Designing an antibody Fv against UDP-N-acetylglucosamine 4,6-dehydratase

The target is UDP-N-acetylglucosamine 4,6-dehydratase, a bacterial enzyme that modifies a nucleotide sugar. The site combines a helix face, a strand and neighboring loops. All structures and outcomes here are computed predictions, with nothing measured in an assay.

Target sequence: MNLLKITVEEQNIKFILATSTDKAVQVSGTYGATKLLMENLFEDFEQINGSNCAYRIVRYGNVLHSTGSVLVKWKYALENRKELILTDPEATRFFITWEQAIDVIFSCLNDAQSAEPFYPPNMKSISLGILLELAIRKYAKTIPDIRVIGLQKGENKHECITADLSSEYAERWNNEELLNLI

Starting Fv: VH: QVQLVQSGAEVKKPGASVKVSCRASGYTITRDVISWVRQAPGQGLEWMGWINELQDREDYSQKLQGRVTMTTDTSTNTVYMELRTLQSDDTAVYYCARESIIIDTGNPEANQNVWGQGTTVTVSS VL: DVVMTQSPLSLPVTLGQPASISCRSSQSLLANSGYTKLNWFQQGPGQSPRRLIYKASNRASGVPDRFSGSGSGTDFTLKISRVEAEDVGVYYCMQDVQSPYTFGGGTKVEIK

In silico complex, binder last:
């Protein structure tokens, strides 16, 4: 909020971009709600001050190897022979590489015409069950102990990048390609 | 429904090799561990080893190390156990068994353990 | 190697009465995951073995609730609350905490 107020007061700020998440589309938890609020504020400020400052939103799914991600947790558990926790093997998520995240940010900088959320074309998804199988193949030294606990409070089974574009029906990652990137 | 169907009984001479097949149906072998266990006549169970295509790993009992090899053929959904340099004390019933590595409290089918019917191997001169 | 010792070797039982089988390991079966890697199997006459109990106390799918497993560390017990005719056969404990996986010597359960 304070940064947005500065863009109205400061005439030298011509462009501001924020990153958002697919979790802002079907809000089920605090992170998604915070990002949805941010998106709404960017859209509002574009209406007020868009002639002086470009307000832009880039929205994407999970970035591979991001801190606190399920892959980082699974890698740690596999390397230390701890219990693996899987919520719902049928749940699907969008994943991108950090290169793809950088690429979509630059595409937003160059091509976006409004504060409408800008997102990567043709993002690929994978089920959590298959992603766990790939993590096991990559990192496991011994036969792992796995517990499936079901979908948790604040967790969507599938995510959307827009109201019409769901991880459930998106193109899936090729398993061998994704195995090489994790 | 998961099933494991093993190849038929074999009679071998000392020094020969035997290769027992274990064909899975109703499930893909790449998602689970297949163990081999043998039982000599009138004796208890003896673990021979396991193969896990998902991890691309095998582990063999040290007693049998060097004489046993386990392989998979994913095109036919089949696991093989080969035991070389057979002796009379290798006479046993050989079982394959599926071990699910997943505890799924909401999907009990993922927790199924299935044994093959057994393959009798007789080593005699 | 982890040595698994069962007692008794032979257990004559009366239909409808409880039965108890003991298994002792030469070392703790507690894995780094926090699970105790102790299994119980039953082998009926002329049949393949089947798993009854995994991780010390969990019944495998399709196993009647008259079977229960208990114990921790190195001492384990399988109980049958009311023996039925189909419960005859040989019972084995097995550890899968470390390779090579090892079975107990077996306990033959038979009707008096």
């Amino acid at each position: 909020m304070n940064l947005l107020k500065i863009t109205v007061e400061e005439q030298n700020i011509k462009f501001i971009l924020a990153t958002s998440t697919d979790k802002a589309v079907q809000v089920s938890g605090t992170y998604g709600a915070t990002k949805l609020l941010m998106e709404n504020l960017f859209e509002d400020f574009e209406q007020i001050n868009g002639s002086n400052c470009a307000y832009r939103i880039v929205r994407y799914g999970n970035v591979l190897h991001s801190t606190g991600s399920v892959l980082v947790k699974w890698k740690y558990a596999l390397e230390n022979r701890k219990e693996l926790i899987l919520t719902d093997p049928e749940a699907t998520r969008f994943f991108i590489t950090w290169e793809q995240a950088i690429d979509v940010i630059f595409s937003c900088l160059n091509d976006a015409q409004s504060a409408e959320p800008f997102y990567p074309p043709n993002m690929k998804s994978i089920s959590l069950g298959i992603l766990l199988e790939l993590a096991i193949r990559k990192y496991a030294k011994t036969i792992p102990d796995i517990r499936v606990i079901g979908l948790q409070k604040g967790e969507n089974k599938h995510e959307c990048i827009t109201a019409d574009l769901s991880s459930e029906y998106a193109e899936r990652w090729n398993n061998e390609e994704l195995l090489n990137l994790i | 429904q998961v099933q494991l169907v093993q190849s038929g009984a074999e009679v071998k001479k000392p020094g020969a090799s035997v290769k027992v097949s274990c064909r899975a149906s109703g499930y893909t072998i790449t998602r689970d561990v297949i163990s081999w266990v043998r039982q000599a006549p009138g004796q208890g169970l003896e673990w021979m080893g396991w193969i896990n295509e998902l991890q691309d790993r095998e582990d063999y009992s040290q007693k049998l190390q060097g004489r046993v090899t386990m392989t998979t053929d994913t095109s036919t959904n089949t696991v093989y156990m080969e035991l070389r340099t057979l002796q009379s004390d290798d006479t046993a019933v050989y079982y394959c068994a599926r071990e699910s590595i997943i505890i799924d409290t909401g999907n009990p089918e993922a927790n199924q353990n299935v044994w093959g019917q057994g393959t009798t191997v007789t080593v005699s001169s | 190697d982890v040595v698994m010792t069962q007692s008794p070797l032979s257990l004559p039982v009366t239909l409808g009465q409880p039965a108890s089988i003991s298994c002792r390991s030469s070392q703790s079966l507690l894995a780094n995951s926090g699970y105790t890697k102790l299994n119980w199997f039953q082998q009926g006459p002329g049949q393949s073995p089947r798993r009854l109990i995994y991780k010390a106390s969990n019944r495998a799918s399709g196993v009647p609730d008259r079977f229960s497993g208990s114990g921790s560390g190195t001492d384990f017990t399988l109980k049958i609350s009311r023996v039925e005719a189909e419960d005859v056969g040989v019972y084995y404990c097995m550890q899968d905490v470390q390779s090579p996986y090892t079975f107990g010597g077996g306990t033959k359960v038979e009707i008096k």

Binder residues are marked HC (heavy chain) or LC (light chain); unmarked residues belong to the target. Numbering runs sequentially along each chain, not by an antibody scheme. Initially, the HC faces the helix around E133 and I136, the loop from A140 to P144 and the strand through V148, while the LC meets N80, R81, E83 and D145. Each round mutates the incumbent, the best design so far.

Round 1. What does HC E53->D + HC I103->K do?

Prediction: It ranks better. Position 53, in CDR-H2, makes no lasting contact with either acid. In CDR-H3, HC I103 forms backbone hydrogen bonds with I146 and V148, which HC K103 lacks in this model, while HC I102 gains contact with L132. These contacts do not readily explain the improvement. Both mutations are carried forward.

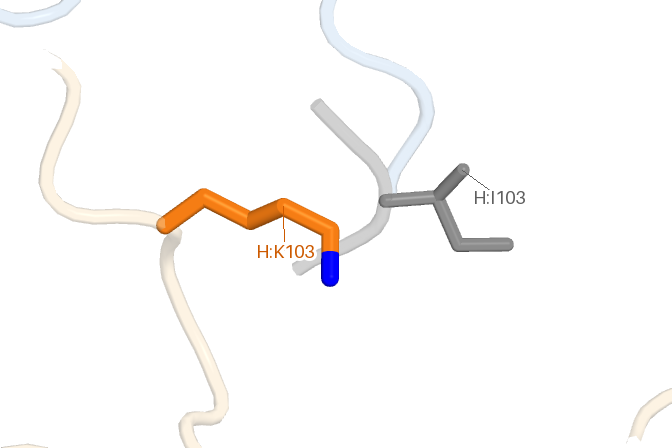
HC I103->K, with the old binder laid onto the new pose, in the close-up colors of gray for the old side chain, orange for the new and blue for target residues, none of which is near enough to draw here. Here and below, any dashes link polar atoms that lie close in one sampled model; the text goes by what most predictions agree on, which may be fewer bonds.

Round 2. How does HC L54->K + HC I102->F fare?

Prediction: It comes out behind, so the incumbent stays. HC L54, in CDR-H2, rests against E133 and I136 and hydrogen-bonds to R137 through backbone; lysine touches only R137, a like charge. HC F102 keeps L132 and E133 but trades I136 for I146. The pose shifts, and HC Q55 also loses I136, along with its bond to T142. Uncovering the hydrophobic I136 may be the cost.

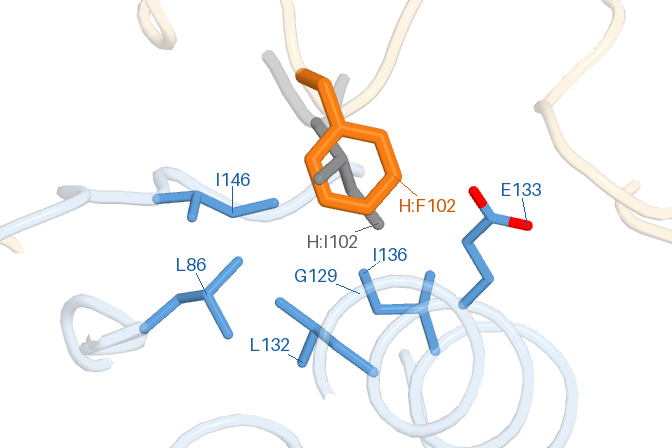
HC I102->F beside L132, E133, I136 and I146.

Round 3. What follows from HC I102->V + LC Y101->N?

Prediction: The pair scores far below the incumbent and is dropped. Valine, one carbon shorter, gives up L132, E133 and I136 and touches I146 instead. In CDR-L3, LC Y101 grazes I143, and asparagine loses even that. Both mutations remove nonpolar surface, and either could be responsible.

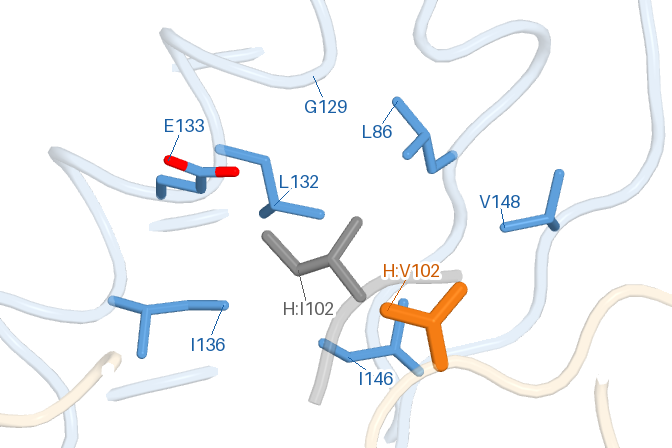
HC I102->V with L132, E133, I136 and I146.

Round 4. And HC I102->N + LC Y101->A?

Prediction: This ranks far worse and is discarded. The model cannot place the binder reliably, so the new contacts are unknown. A polar amide plausibly suits the pocket at L132 and I136 poorly, and alanine removes the ring beside I143.

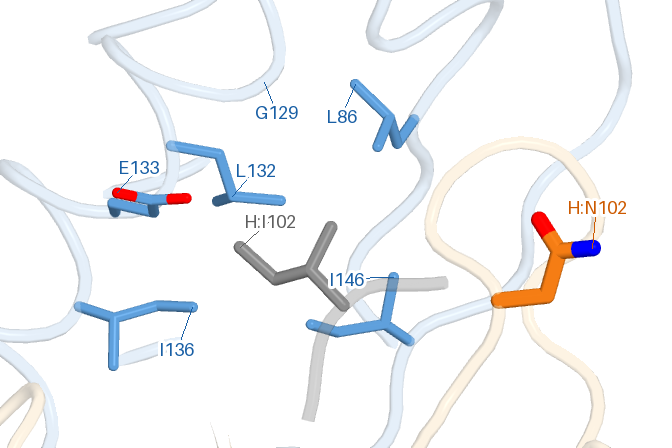
HC I102->N laid onto the earlier pose, near L132, I136 and I146.

Round 5. What is the effect of HC I101->V + LC S33->L?

Prediction: Affinity is expected to fall sharply, and the incumbent stands. No dependable pose emerges. In the incumbent, HC I101 of CDR-H3 leans on P144, while LC S33 of CDR-L1 nestles among K82, E83 and D145, hydrogen-bonding to D145 and the R81 backbone. Leucine has no hydroxyl and may crowd this polar spot, though the valine could also contribute.

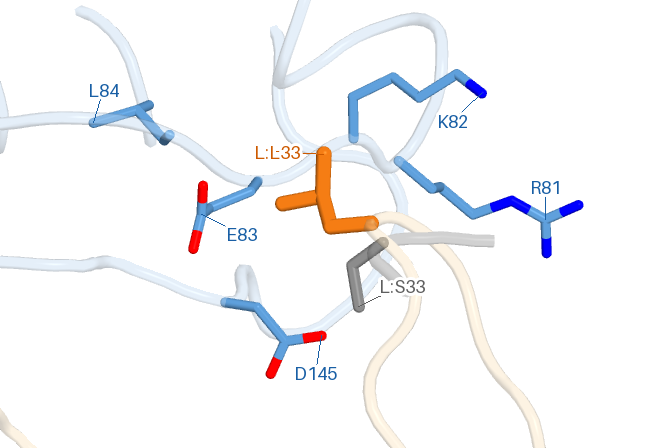
LC S33->L laid onto the earlier pose, among R81, K82, E83 and D145.

Round 6. Where does HC I102->D + LC N32->G land?

Prediction: It lands far behind and is set aside, with a pose too uncertain to read. Aspartate would bring a charge to the hydrophobic L132 and I136, near the acidic E133. Glycine removes a CDR-L1 side chain that touches K82 and hydrogen-bonds to the N80 backbone. Either change could unsettle the interface.

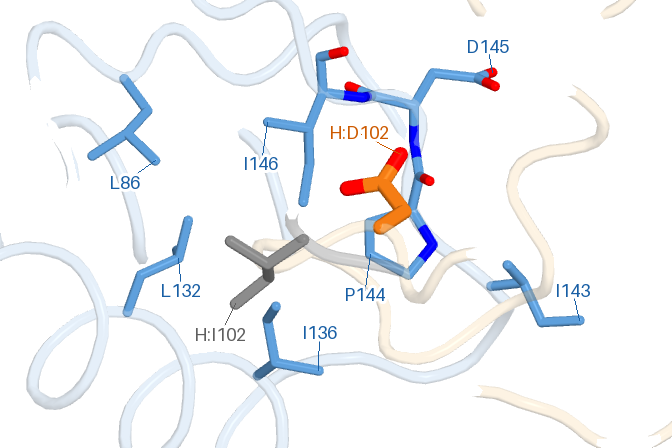
HC I102->D laid onto the earlier pose, near L132, I136 and I146.

Round 7. What happens with HC T105->D + HC G106->R?

Prediction: The pair comes out ahead. Previously, this part of CDR-H3 offers only HC T105 against P89. Now HC D105 forms a salt bridge with R147, bonds backbone to backbone with V148 and touches I149. HC R106 forms a salt bridge with D88 and lies along P89, V148, I149 and G150. HC K103 makes backbone bonds with I146 and V148, and HC D104 meets V148, although HC I102 leaves L132. Complementary charges probably help secure the loop along the strand. This becomes the incumbent.

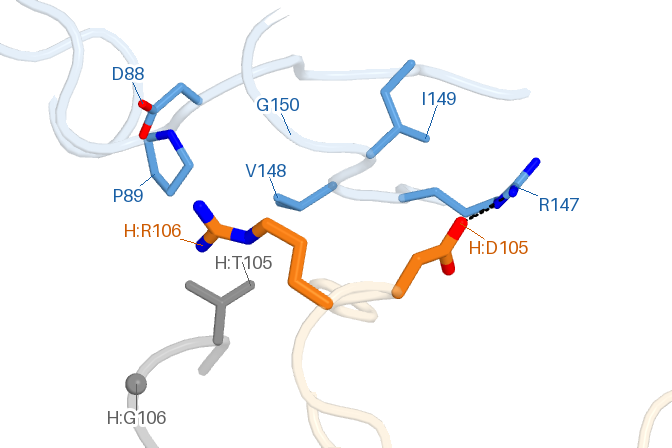
HC T105->D + HC G106->R with D88, P89, R147 and V148, the old binder laid onto the new pose.

Round 8. How about HC Q55->Y + LC Y35->K?

Prediction: It ranks far worse and is not kept. HC Q55, in CDR-H2, touches I136 and hydrogen-bonds to the backbone of A140 and T142. Tyrosine contacts I136, I143 and P144 but loses those bonds. LC Y35, in CDR-L1, lies against E83 and D145 and hydrogen-bonds to E83; lysine offers only a salt bridge to E83. The new contacts apparently cannot replace the old fit.

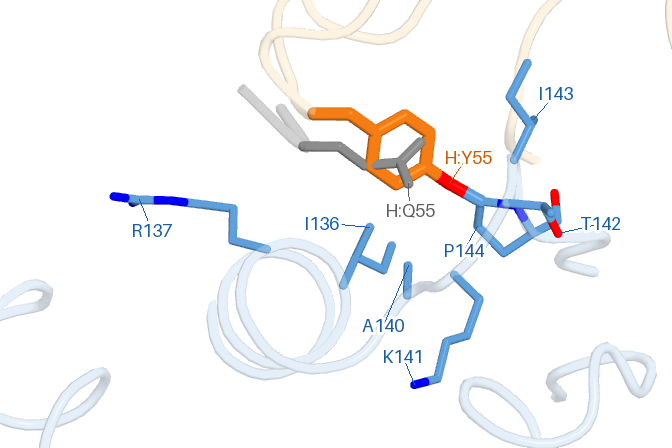
HC Q55->Y beside I136, A140, T142, I143 and P144.

Round 9. What comes of HC R57->K + LC Y101->W?

Prediction: The ranking is essentially level, and the incumbent remains. In CDR-H2, HC R57 touches K141 and hydrogen-bonds to the A140 backbone; lysine bonds to the backbone of both. Tryptophan meets I143 more fully than tyrosine does. Each swap preserves the side chain's general character, which may explain the tolerance.

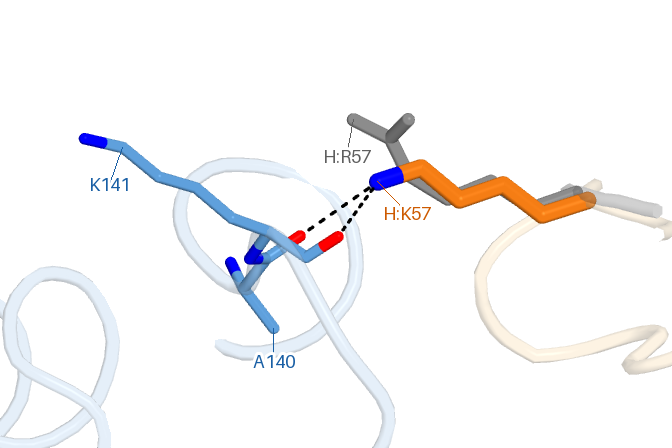
HC R57->K next to A140 and K141.

Round 10. What does HC E99->D + LC A60->D bring?

Prediction: It scores about the same and is not adopted. Neither position, in CDR-H3 and CDR-L2 respectively, engages the target before or after. LC S33 picks up K82, with no evident benefit.

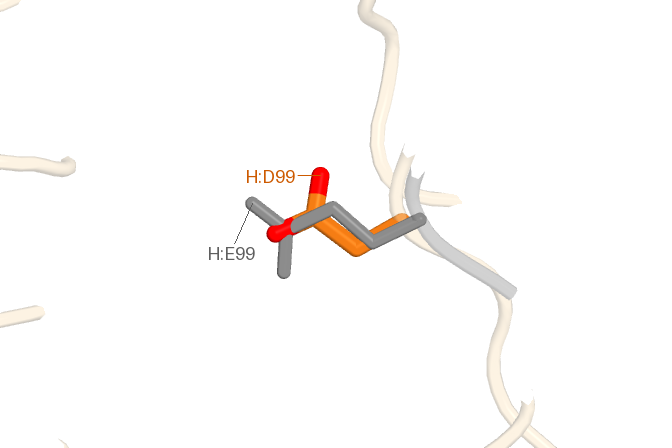
HC E99->D, with no target residue near enough to draw.

Round 11. How does HC I101->V + LC S33->Y compare?

Prediction: It falls far behind, leaving the incumbent in place. HC V101 trades P144 for I143 and a backbone bond with I146. LC Y33 lies against N80 and R81, giving up serine's hydrogen bonds and its contacts with E83 and D145. Bulk at LC 33 again looks unfavorable, but round 5 shares the valine mutation, so the causes cannot be separated.

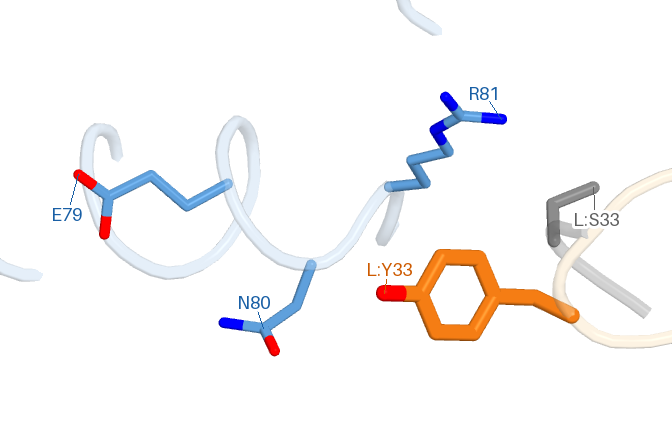
LC S33->Y by E79, N80 and R81, the old binder laid onto the new pose.

Round 12. What about HC V33->A + LC N32->K?

Prediction: A large reduction in affinity is expected, and the pair is dropped. HC V33, in CDR-H1, contacts I143, which alanine no longer reaches. LC K32 still touches R81, but loses the bond to N80 and sets one positive charge beside another. Lost hydrophobic contact and repulsion are both plausible causes.

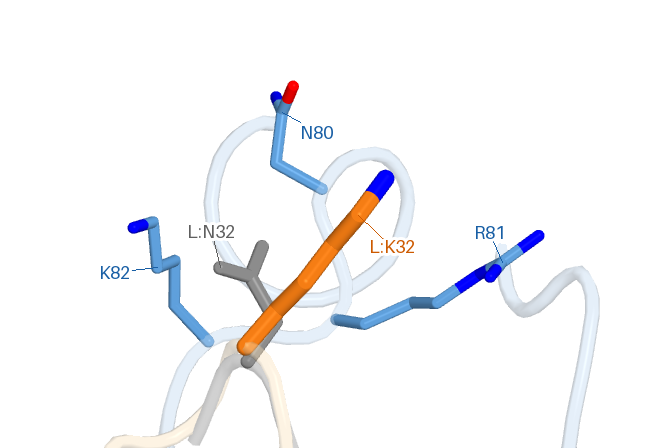
LC N32->K near N80, R81 and K82.

Round 13. What results from HC L54->S + HC R57->N?

Prediction: The design scores far below the incumbent, which stays. Serine abandons E133 and I136 and only brushes R137. Asparagine loses the A140 backbone bond and scarcely reaches K141. HC Q55 also lets go of A140, and HC I102 of I136. These shorter side chains seem unable to hold CDR-H2 against the helix and loop.

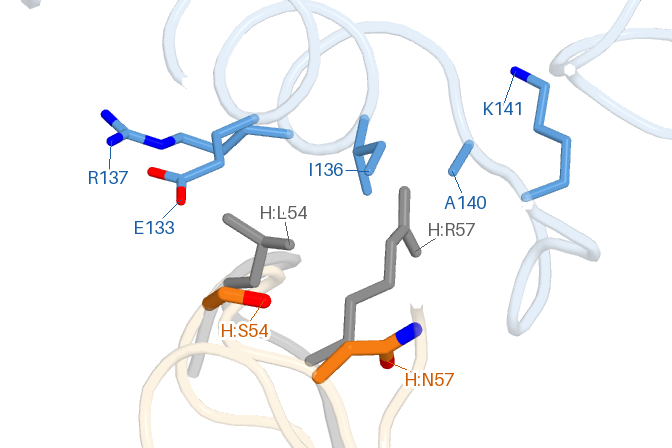
HC L54->S + HC R57->N facing E133, I136, R137, A140 and K141.

Round 14. Where does HC Q55->I + HC K103->R stand?

Prediction: It ranks worse and is left behind. Isoleucine touches I143 instead of I136, and its side chain cannot hydrogen-bond to A140 or T142. HC R103 keeps the backbone bonds with I146 and V148. Losing the glutamine is therefore the likelier cause, consistent with round 8.

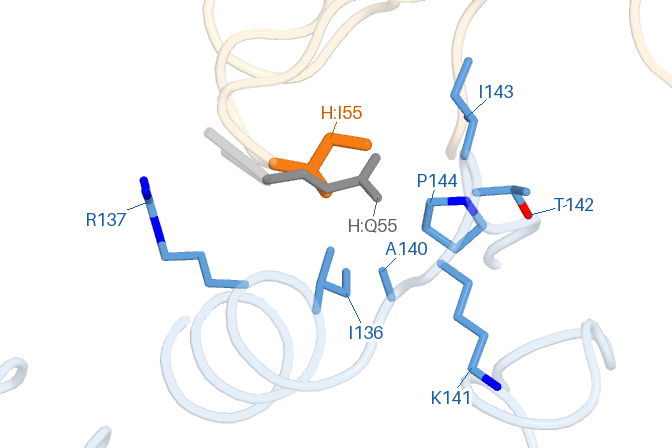
HC Q55->I with I136, A140, T142 and I143.

Round 15. What is the outcome of HC I102->F + LC N32->R?

Prediction: There is no appreciable change, so the incumbent is retained. Phenylalanine keeps I136 and I146 and adds L86, L132, E133 and V148. LC R32 loses the N80 bond and sits near the like-charged R81, while HC R106 loses P89 and V148. Gains and losses may cancel. The result suggests that phenylalanine is tolerable here, and that HC L54->K may account for round 2.

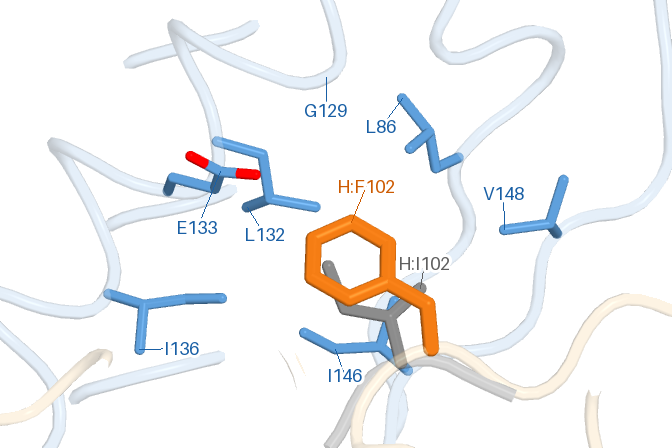
HC I102->F among L86, L132, E133, I136, I146 and V148.

Round 16. What does HC D104->S + HC D105->T do?

Prediction: The pair comes out behind and is not kept. HC S104 loses V148. HC T105 returns to P89, giving up the R147 salt bridge, the V148 backbone bond and I149. HC K103 also loses its bond with I146. This supports a role for HC D105 in holding the strand, though the serine may share the cost.

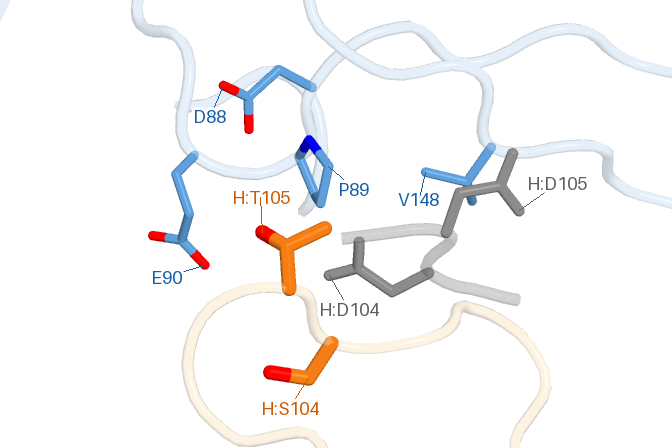
HC D104->S + HC D105->T near D88, P89 and V148, the old binder laid onto the new pose.

The best design overall comes from round 7 and carries HC E53->D + HC I103->K + HC T105->D + HC G106->R. It ranks far better than the start, with a confidently predicted interface.

Final Fv: VH: QVQLVQSGAEVKKPGASVKVSCRASGYTITRDVISWVRQAPGQGLEWMGWINDLQDREDYSQKLQGRVTMTTDTSTNTVYMELRTLQSDDTAVYYCARESIIKDDRNPEANQNVWGQGTTVTVSS VL: DVVMTQSPLSLPVTLGQPASISCRSSQSLLANSGYTKLNWFQQGPGQSPRRLIYKASNRASGVPDRFSGSGSGTDFTLKISRVEAEDVGVYYCMQDVQSPYTFGGGTKVEIK

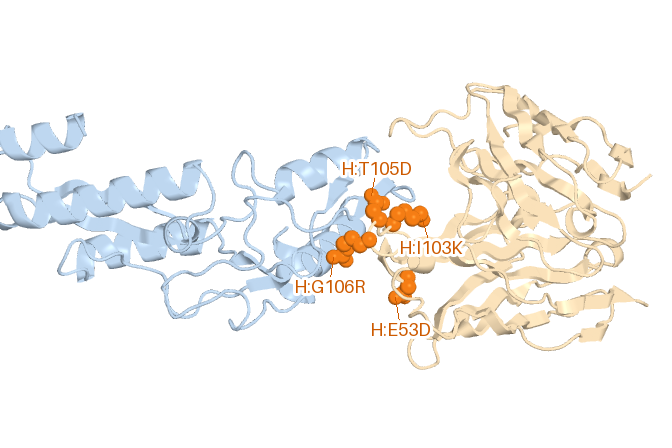
The final complex, with the target pale blue, the binder pale orange and side chains that differ from the start as orange spheres.

What does this target want from a binder? Since the mutations come in pairs, individual preferences are inferences. The predictions favor a CDR-H3 that bonds backbone to backbone with I146 and V148, with an acid at HC 105 facing R147 and arginine at HC 106 facing D88. They favor hydrophobic cover for I136 and I143, from leucine at HC 54, isoleucine or phenylalanine at HC 102 and valine at HC 33, with isoleucine at HC 101 against P144. The backbone from A140 to T142 suits long hydrogen-bond donors: glutamine at HC 55 and arginine or lysine at HC 57. Around N80, E83 and D145, the favored arrangement keeps LC N32, the small LC S33 and LC Y35, alongside the untested LC K37 salt bridge.

The predictions argue against shrinking the hydrophobic residues or making them polar, replacing the amide at HC 55, adding bulk at LC 33 and losing the aromatic ring at LC 101. A positive charge beside R81 brings no predicted advantage.